Swapping residues in a nanobody against an IraD/Gp25-like domain-containing protein

The target is an IraD/Gp25-like domain-containing protein.

Target sequence: MMGVNAENGKSLSGRAHLRQSIRDILTTPLGSRVLRRDYGSRLPRLVDAPLNHETQIEFYAATAEALAKWEPRFRLEKVQVDRSGSGRIVLELTGVYLPDGKPIHMDGILG

Starting nanobody, numbered sequentially along the chain: EVQLLESGGGLVQPGGSLRLSCAASGRSFIVFNMAWFRQAPGKERELVSEISLLGTTYYADSVKGRFTISRDNSKNTLYLQMNSLKPEDTAVYYCNALIFKDGSLTRYWGQGTLVTVSS

Co-folded model of the target and the binder:
Amino acid sequence: MMGVNAENGKSLSGRAHLRQSIRDILTTPLGSRVLRRDYGSRLPRLVDAPLNHETQIEFYAATAEALAKWEPRFRLEKVQVDRSGSGRIVLELTGVYLPDGKPIHMDGILG
Amino acid sequence: EVQLLESGGGLVQPGGSLRLSCAASGRSFIVFNMAWFRQAPGKERELVSEISLLGTTYYADSVKGRFTISRDNSKNTLYLQMNSLKPEDTAVYYCNALIFKDGSLTRYWGQGTLVTVSS
């Protein structure tokens, strides 16, 4: 059993599944899923906004609200928003993966 | 510095009620999500309920229908109304909040308040 798929076919840890879930929640516009219209976050509507004190509050509120609602396995501990060299908005998340109680770091969510 | 202070814990008989409160105090901060966690003896700390700044709520299955979370944003105060209490609700209850300060959003914890449900 070999090849890139066999090596990449090691079971995704629950943490890798969590990363995918968080990215999906944060990048899915509210109302975009026909069968689940409240799924997602307000972040997609904010990605073109200027980065300032007021929009930081909006980014953080959208992140905290969406994750509390849709990803209870993740305890959000810290969020920081920044702008990349390309001008795109980048979120950095730190939190706890509750099933194992260990910290996890994530970034690049809105890129 | 931001502090979270819980109150309202105590001893109550099964079937009884308690209301927990938690106030955030300090300077130059905005409170986002607030939550109640609990830790029973010999068990890990678990999420009981969380409420966002805009009022979106979450409840653990074990407390749905019995507990009600609420907040007063003008006072930065969180409440937990606990009805139909059971012995398995006995735990130290911790207030928790995501707080925006100095450009980032960070989670803060209170010291806890003990709830004992026993006859």

All structures and outcomes here are computed, so calling a design better or worse reflects a prediction about its interface and not a measured affinity.

The first candidate carries F32L in CDR1, and the modelled interface deteriorates. In the starting design, the binder's Phe32 lies against Ile57, Tyr60 and Ala61 on a target helix. With leucine there, the nanobody has no reliable predicted placement on the target. Leucine is still hydrophobic, but it is smaller and lacks a flat face, so the likely lesson is that this patch needs the coverage of a ring. The starting sequence remains the working design.

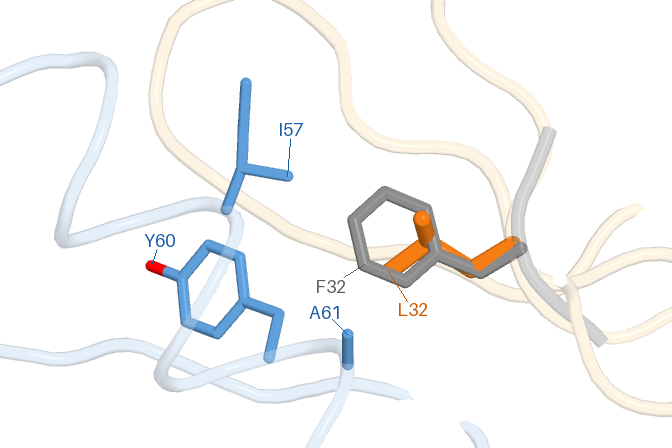
F32L beside target Ile57, Tyr60 and Ala61, with the old side chain in gray, the new one in orange and the target's residues in blue. Here and below, any dashes link polar atoms that lie close in one sampled model; the text goes by what most predictions agree on, which may be fewer bonds.

With L98V in CDR3, the modelled interface deteriorates. The binder's Leu98 rests on Leu76 in a target strand, while the valine version cannot be placed with confidence. Valine is a carbon shorter and branches right next to the backbone, so it may not reach its partner. Leu98 stays.

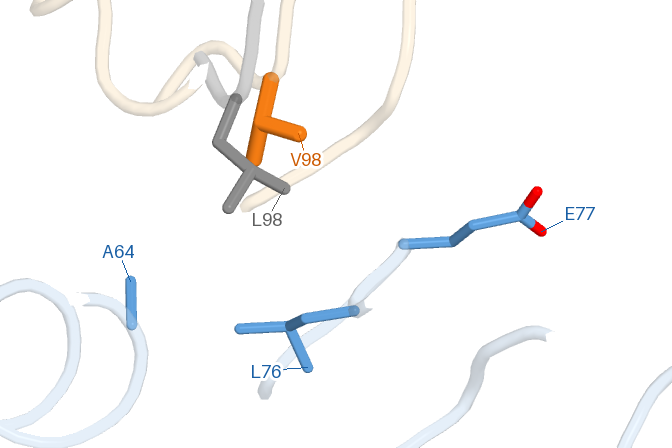
L98V with target Ala64, Leu76 and Glu77.

Combining L98Y and L105F, both in CDR3, makes the modelled interface deteriorate. Besides the contact from binder Leu98 to target Leu76, this pair involves binder Leu105, which nestles against target Tyr60 and Val79 and shares a backbone hydrogen bond with Val79. No dependable binding position emerges for the candidate. Two rings could crowd spaces that fit leucines, but the swaps come together and neither can be singled out. Both are dropped.

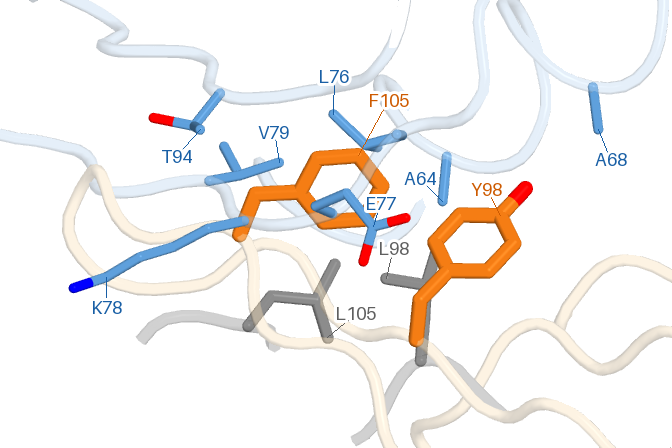
L98Y and L105F, overlaid on the earlier design's pose, with target residues including Leu76, Glu77 and Val79.

Next is N33D in CDR1, where the modelled interface deteriorates. The binder's Asn33 only grazes target Ala64, Glu65 and Ala68, yet with aspartate the predicted placement becomes uncertain. The two side chains are almost the same shape, which points to chemistry: aspartate gives up the amide's hydrogen bond donor and brings a negative charge near target Glu65. Asn33 is kept.

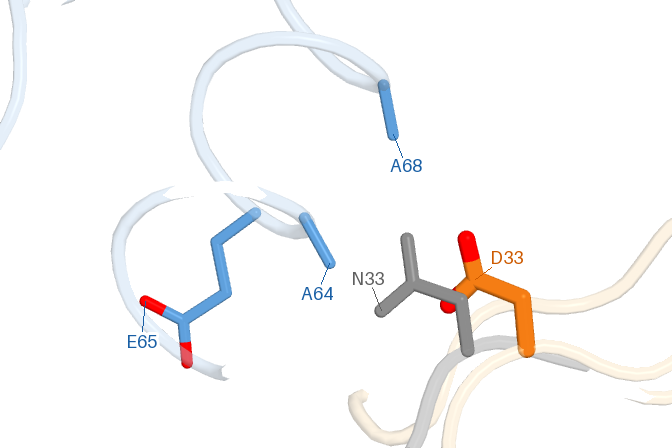
N33D near target Ala64, Glu65 and Ala68.

L98T makes the modelled interface deteriorate. In place of the binder leucine's contact with target Leu76, there is no trustworthy arrangement to inspect. Threonine is short and branched like valine, and it adds a hydroxyl beside a nonpolar partner. Both results fit the idea that this position needs leucine's reach, and the working design is unchanged.

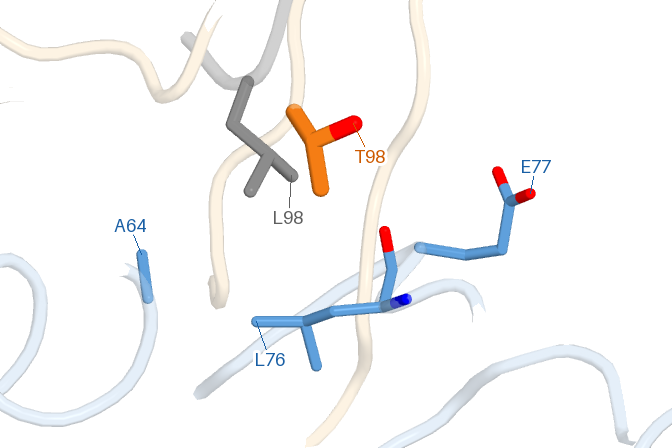
L98T, superimposed on the earlier design's pose, with target Ala64, Leu76 and Glu77.

When S104K goes into CDR3, the modelled interface deteriorates. The binder's Ser104 makes only glancing contact with target Tyr60, Lys78 and Val79, and the lysine candidate does not settle convincingly on the target. A long, positive side chain near target Lys78 could be repelled, though such light contacts do not establish a cause. Serine stays.

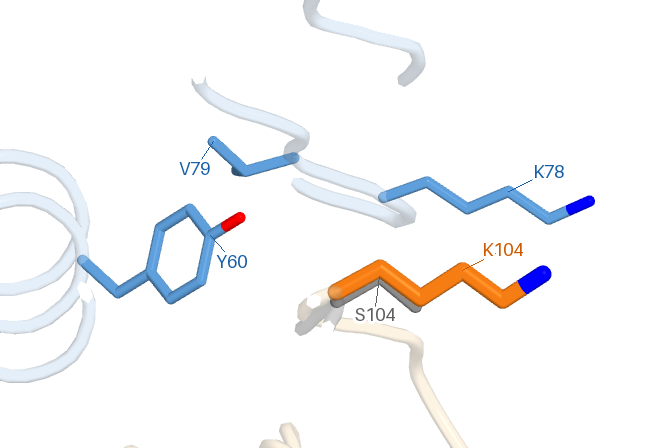
S104K near target Tyr60, Lys78 and Val79.

The following candidate has L54R in CDR2, and the modelled interface improves. The binder's Leu54 hardly reaches target Glu65, whereas arginine forms a salt bridge with target Glu58. It also comes close to the like charge of target Arg42. Presumably a polar side chain suits these charged surroundings better than an underused leucine, enough to outweigh any repulsion. This candidate becomes the working design.

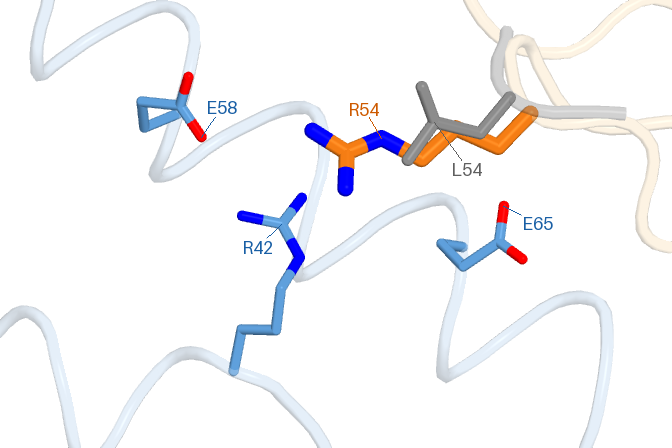
L54R with target Arg42, Glu58 and Glu65.

Adding S52T, also in CDR2, improves the modelled interface. The binder's Ser52 already sits against target Glu65, and threonine keeps that contact while making a hydrogen bond to it. Both residues have a hydroxyl, so the extra methyl group may help orient it or simply fill a little more space. Thr52 joins Arg54 in the working design.

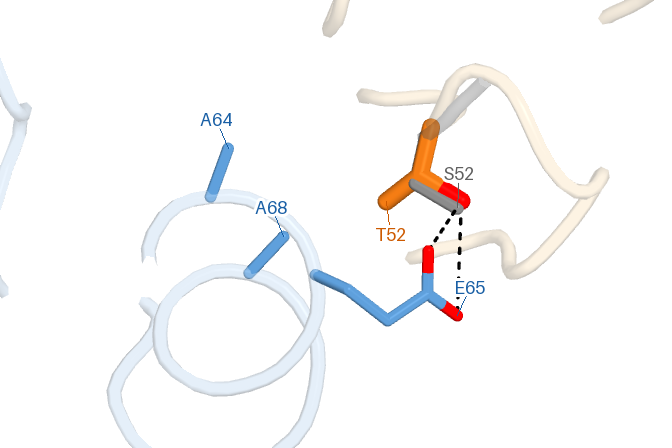
S52T beside target Ala64, Glu65 and Ala68.

With Y58F in CDR2, the modelled interface improves. The binder's Tyr58 leans on target Pro72, while phenylalanine lies against Ala68 and Lys69 on the target helix. Removing the hydroxyl plausibly lets the ring settle onto the alanine and the nonpolar part of the lysine side chain. The hydrogen bond from binder Thr52 to target Glu65 disappears in this model, so the design can evidently advance without it. Phe58 is carried forward.

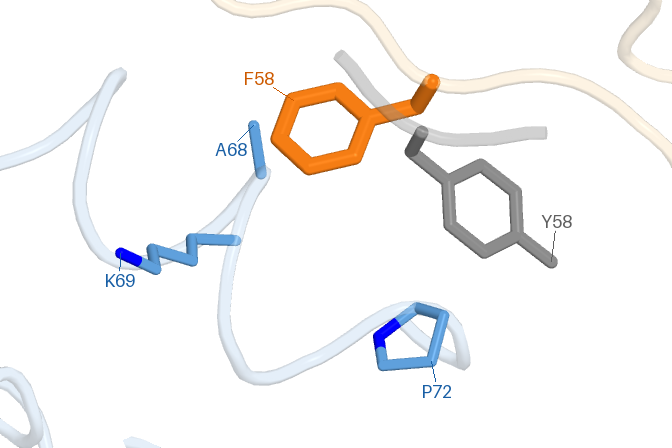
Y58F with target Ala68, Lys69 and Pro72.

N33I follows, and the modelled interface deteriorates sharply. In the current working design, the binder's Asn33 both touches target Ala64 and makes a hydrogen bond to its backbone. Isoleucine preserves the touch but cannot supply the bond, and binder Phe58 also loses contact with target Ala68. Together with the aspartate result, this suggests that the amide's ability to donate a hydrogen bond matters more here than added hydrophobic bulk. The swap is discarded.

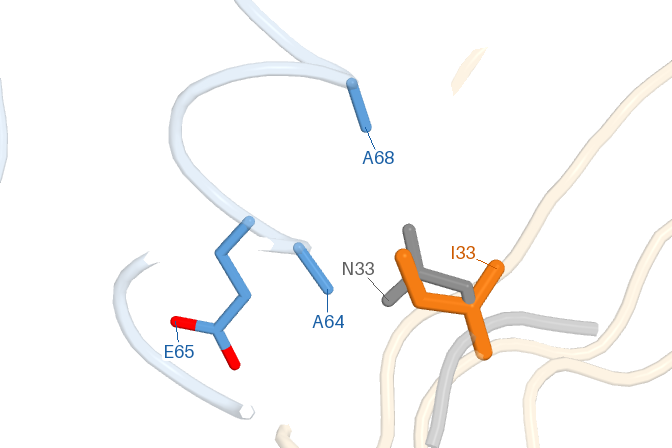
N33I near target Ala64, Glu65 and Ala68.

For L105Y, the modelled interface deteriorates by a wide margin. The binder's Leu105 combines side chain contact with target Tyr60 and Val79 with a backbone hydrogen bond to Val79. With tyrosine, the complex can no longer be predicted with confidence. Since this swap is made alone, it shows that position 105 is sensitive in its own right, perhaps because a large ring cannot fit while the two backbones stay paired. Leu105 remains.

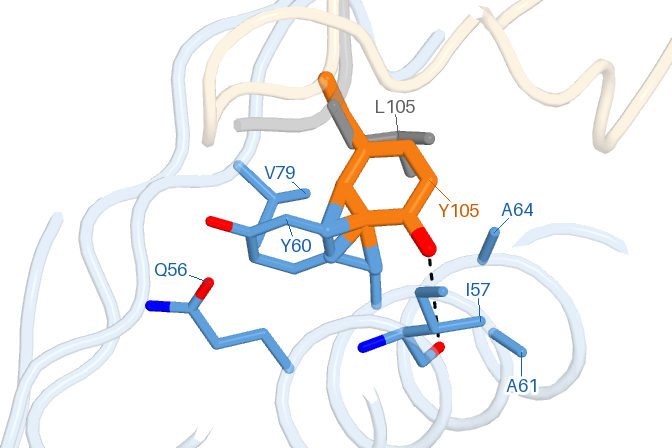
L105Y among target residues including Ile57, Tyr60 and Val79.

Putting N33H and S104N together makes the modelled interface deteriorate substantially. The binder's His33 still touches target Ala64 but lacks the backbone hydrogen bond, while its Asn104 skims target Tyr60, Lys78, Val79 and Gln80 just as serine does. Elsewhere, binder Phe58 comes away from target Ala68 and Lys69, and the framework's Trp109 from target Arg75, although binder Arg107 gains a salt bridge with target Glu77. Histidine can donate a hydrogen bond, so its shape may be the obstacle. That would echo the isoleucine result, but the effects of these two swaps cannot be separated. Neither is kept.

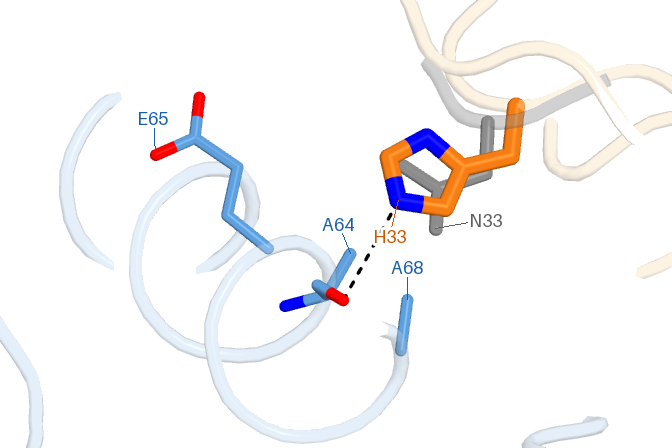
N33H near target Ala64, Glu65 and Ala68.

Another candidate pairs S104Y with L105F, and the modelled interface deteriorates markedly. The binder's Tyr104 finds no consistent partner. Its Phe105 still lies against target Tyr60 and Val79, but the backbone hydrogen bond to Val79 is gone. Nearby, binder Phe100 loses target His53 and Ile57, and the backbone of binder Gly103 no longer bonds to target Tyr60. Losses spread along CDR3 suggest that the adjacent rings displace the loop, though either swap or both could be responsible. The working design keeps Ser104 and Leu105.

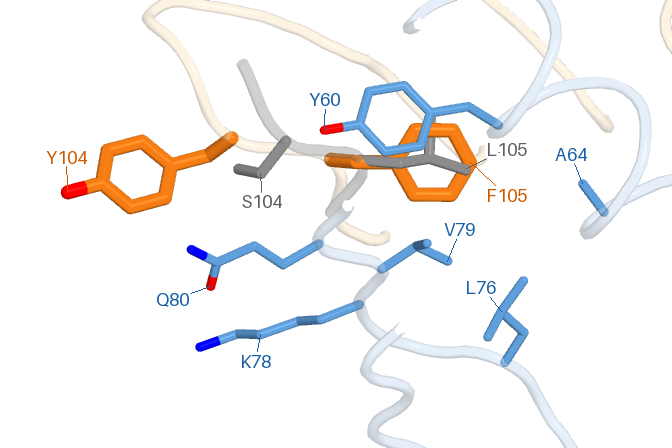
S104Y and L105F with target residues including Tyr60, Lys78, Val79 and Gln80.

With R107M in CDR3, the modelled interface deteriorates heavily. The binder's Arg107 sits near the like charge of target Arg75, but it also lies along Arg75 and Glu77, makes a hydrogen bond to the backbone of target Leu76, and pairs its own backbone with that of Glu77. Methionine retains only the interactions with Glu77. Binder Phe58 loses target Ala68 and Lys69, and binder Trp109 loses target Arg75.

Some polar contacts do appear: target Arg75 gains a salt bridge from binder Glu50 and a hydrogen bond from binder Asn96, and binder Thr52 bonds to target Glu65 again. They do not make up the difference. The arginine seems to help seat the nanobody along the target strand, a job worth more than relief from a nearby positive charge. Arg107 stays.

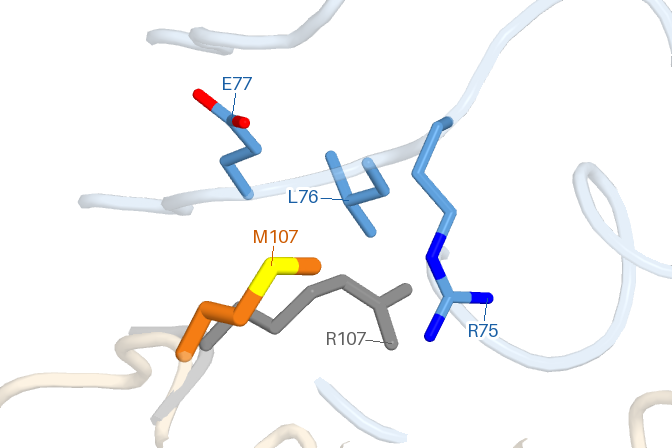
R107M beside target Arg75, Leu76 and Glu77.

R54H leaves the modelled interface about the same. By this stage the binder's Arg54 rests on target Glu65 and is still near target Arg42, without its earlier salt bridge to target Glu58. Histidine makes a hydrogen bond to Glu65 and removes the close pairing of like charges. That looks tidier, but the contacts do not explain why it brings no clear gain. The working design retains Arg54.

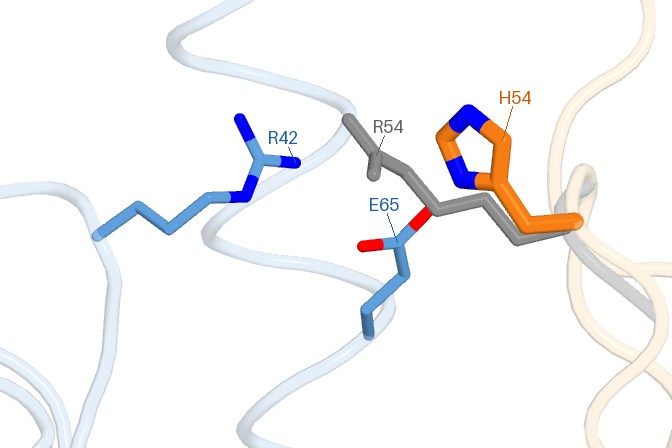
R54H with target Arg42 and Glu65.

When R54H is combined with F100M in CDR3, the modelled interface improves. The binder's His54 again bonds to target Glu65. Its Phe100 covers target His53, Ile57 and Tyr60, whereas methionine keeps Ile57 and Tyr60 and trades His53 for Gln56. Binder Ser104 also gains a hydrogen bond to target Gln80. Because R54H alone makes little difference, the gain points to F100M, at least alongside His54, since methionine is never tried without it. A flexible side chain may follow the helix surface better and let the loop settle. Both swaps enter the working design.

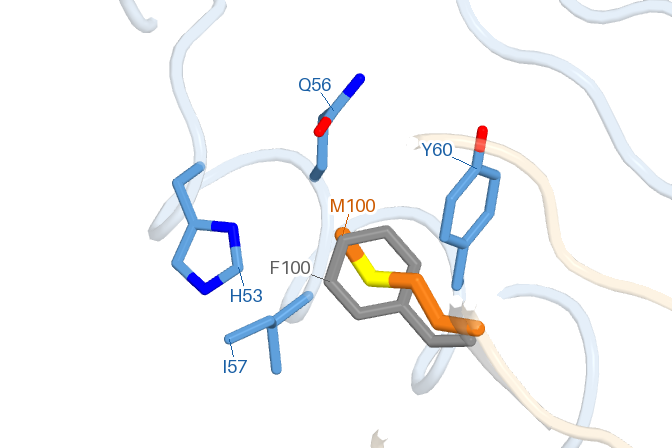
F100M against target His53, Gln56, Ile57 and Tyr60.

That candidate is the best overall. It differs from the start by S52T, L54H, Y58F and F100M, and its modelled interface is greatly improved and confidently predicted.

Final sequence: EVQLLESGGGLVQPGGSLRLSCAASGRSFIVFNMAWFRQAPGKERELVSEITLHGTTFYADSVKGRFTISRDNSKNTLYLQMNSLKPEDTAVYYCNALIMKDGSLTRYWGQGTLVTVSS

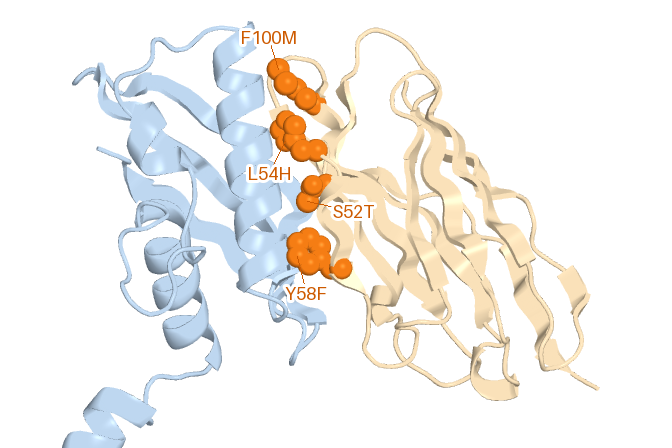
The whole final complex, with the target in pale blue, the binder in pale orange and the side chains that differ from the start as orange spheres.

The predictions favor a binder that covers the target's helical face and the neighboring strand together. Around target Ile57, Tyr60 and Ala61, that means hydrophobic side chains: an aromatic Phe32 and a flexible Met100, with the unvaried Ile30 alongside. Further along the helix, the preferred binder residues are Asn33 for its bond to the backbone of target Ala64, Thr52 against target Glu65, a polar histidine or arginine at 54, and Phe58 over target Ala68 and Lys69.

Along the strand, the models favor binder Leu98 on target Leu76, and binder Leu105 and Arg107 paired backbone to backbone with target Val79 and Glu77. The framework's Phe37 and Trp109 rest on target Arg75, and a small Ser104 leaves room to bond with target Gln80. The predictions argue against shrinking binder Phe32 or Leu98, replacing the amide of Asn33, putting lysine at 104, crowding 104 and 105 with rings, or removing Arg107 just because a like charge lies nearby.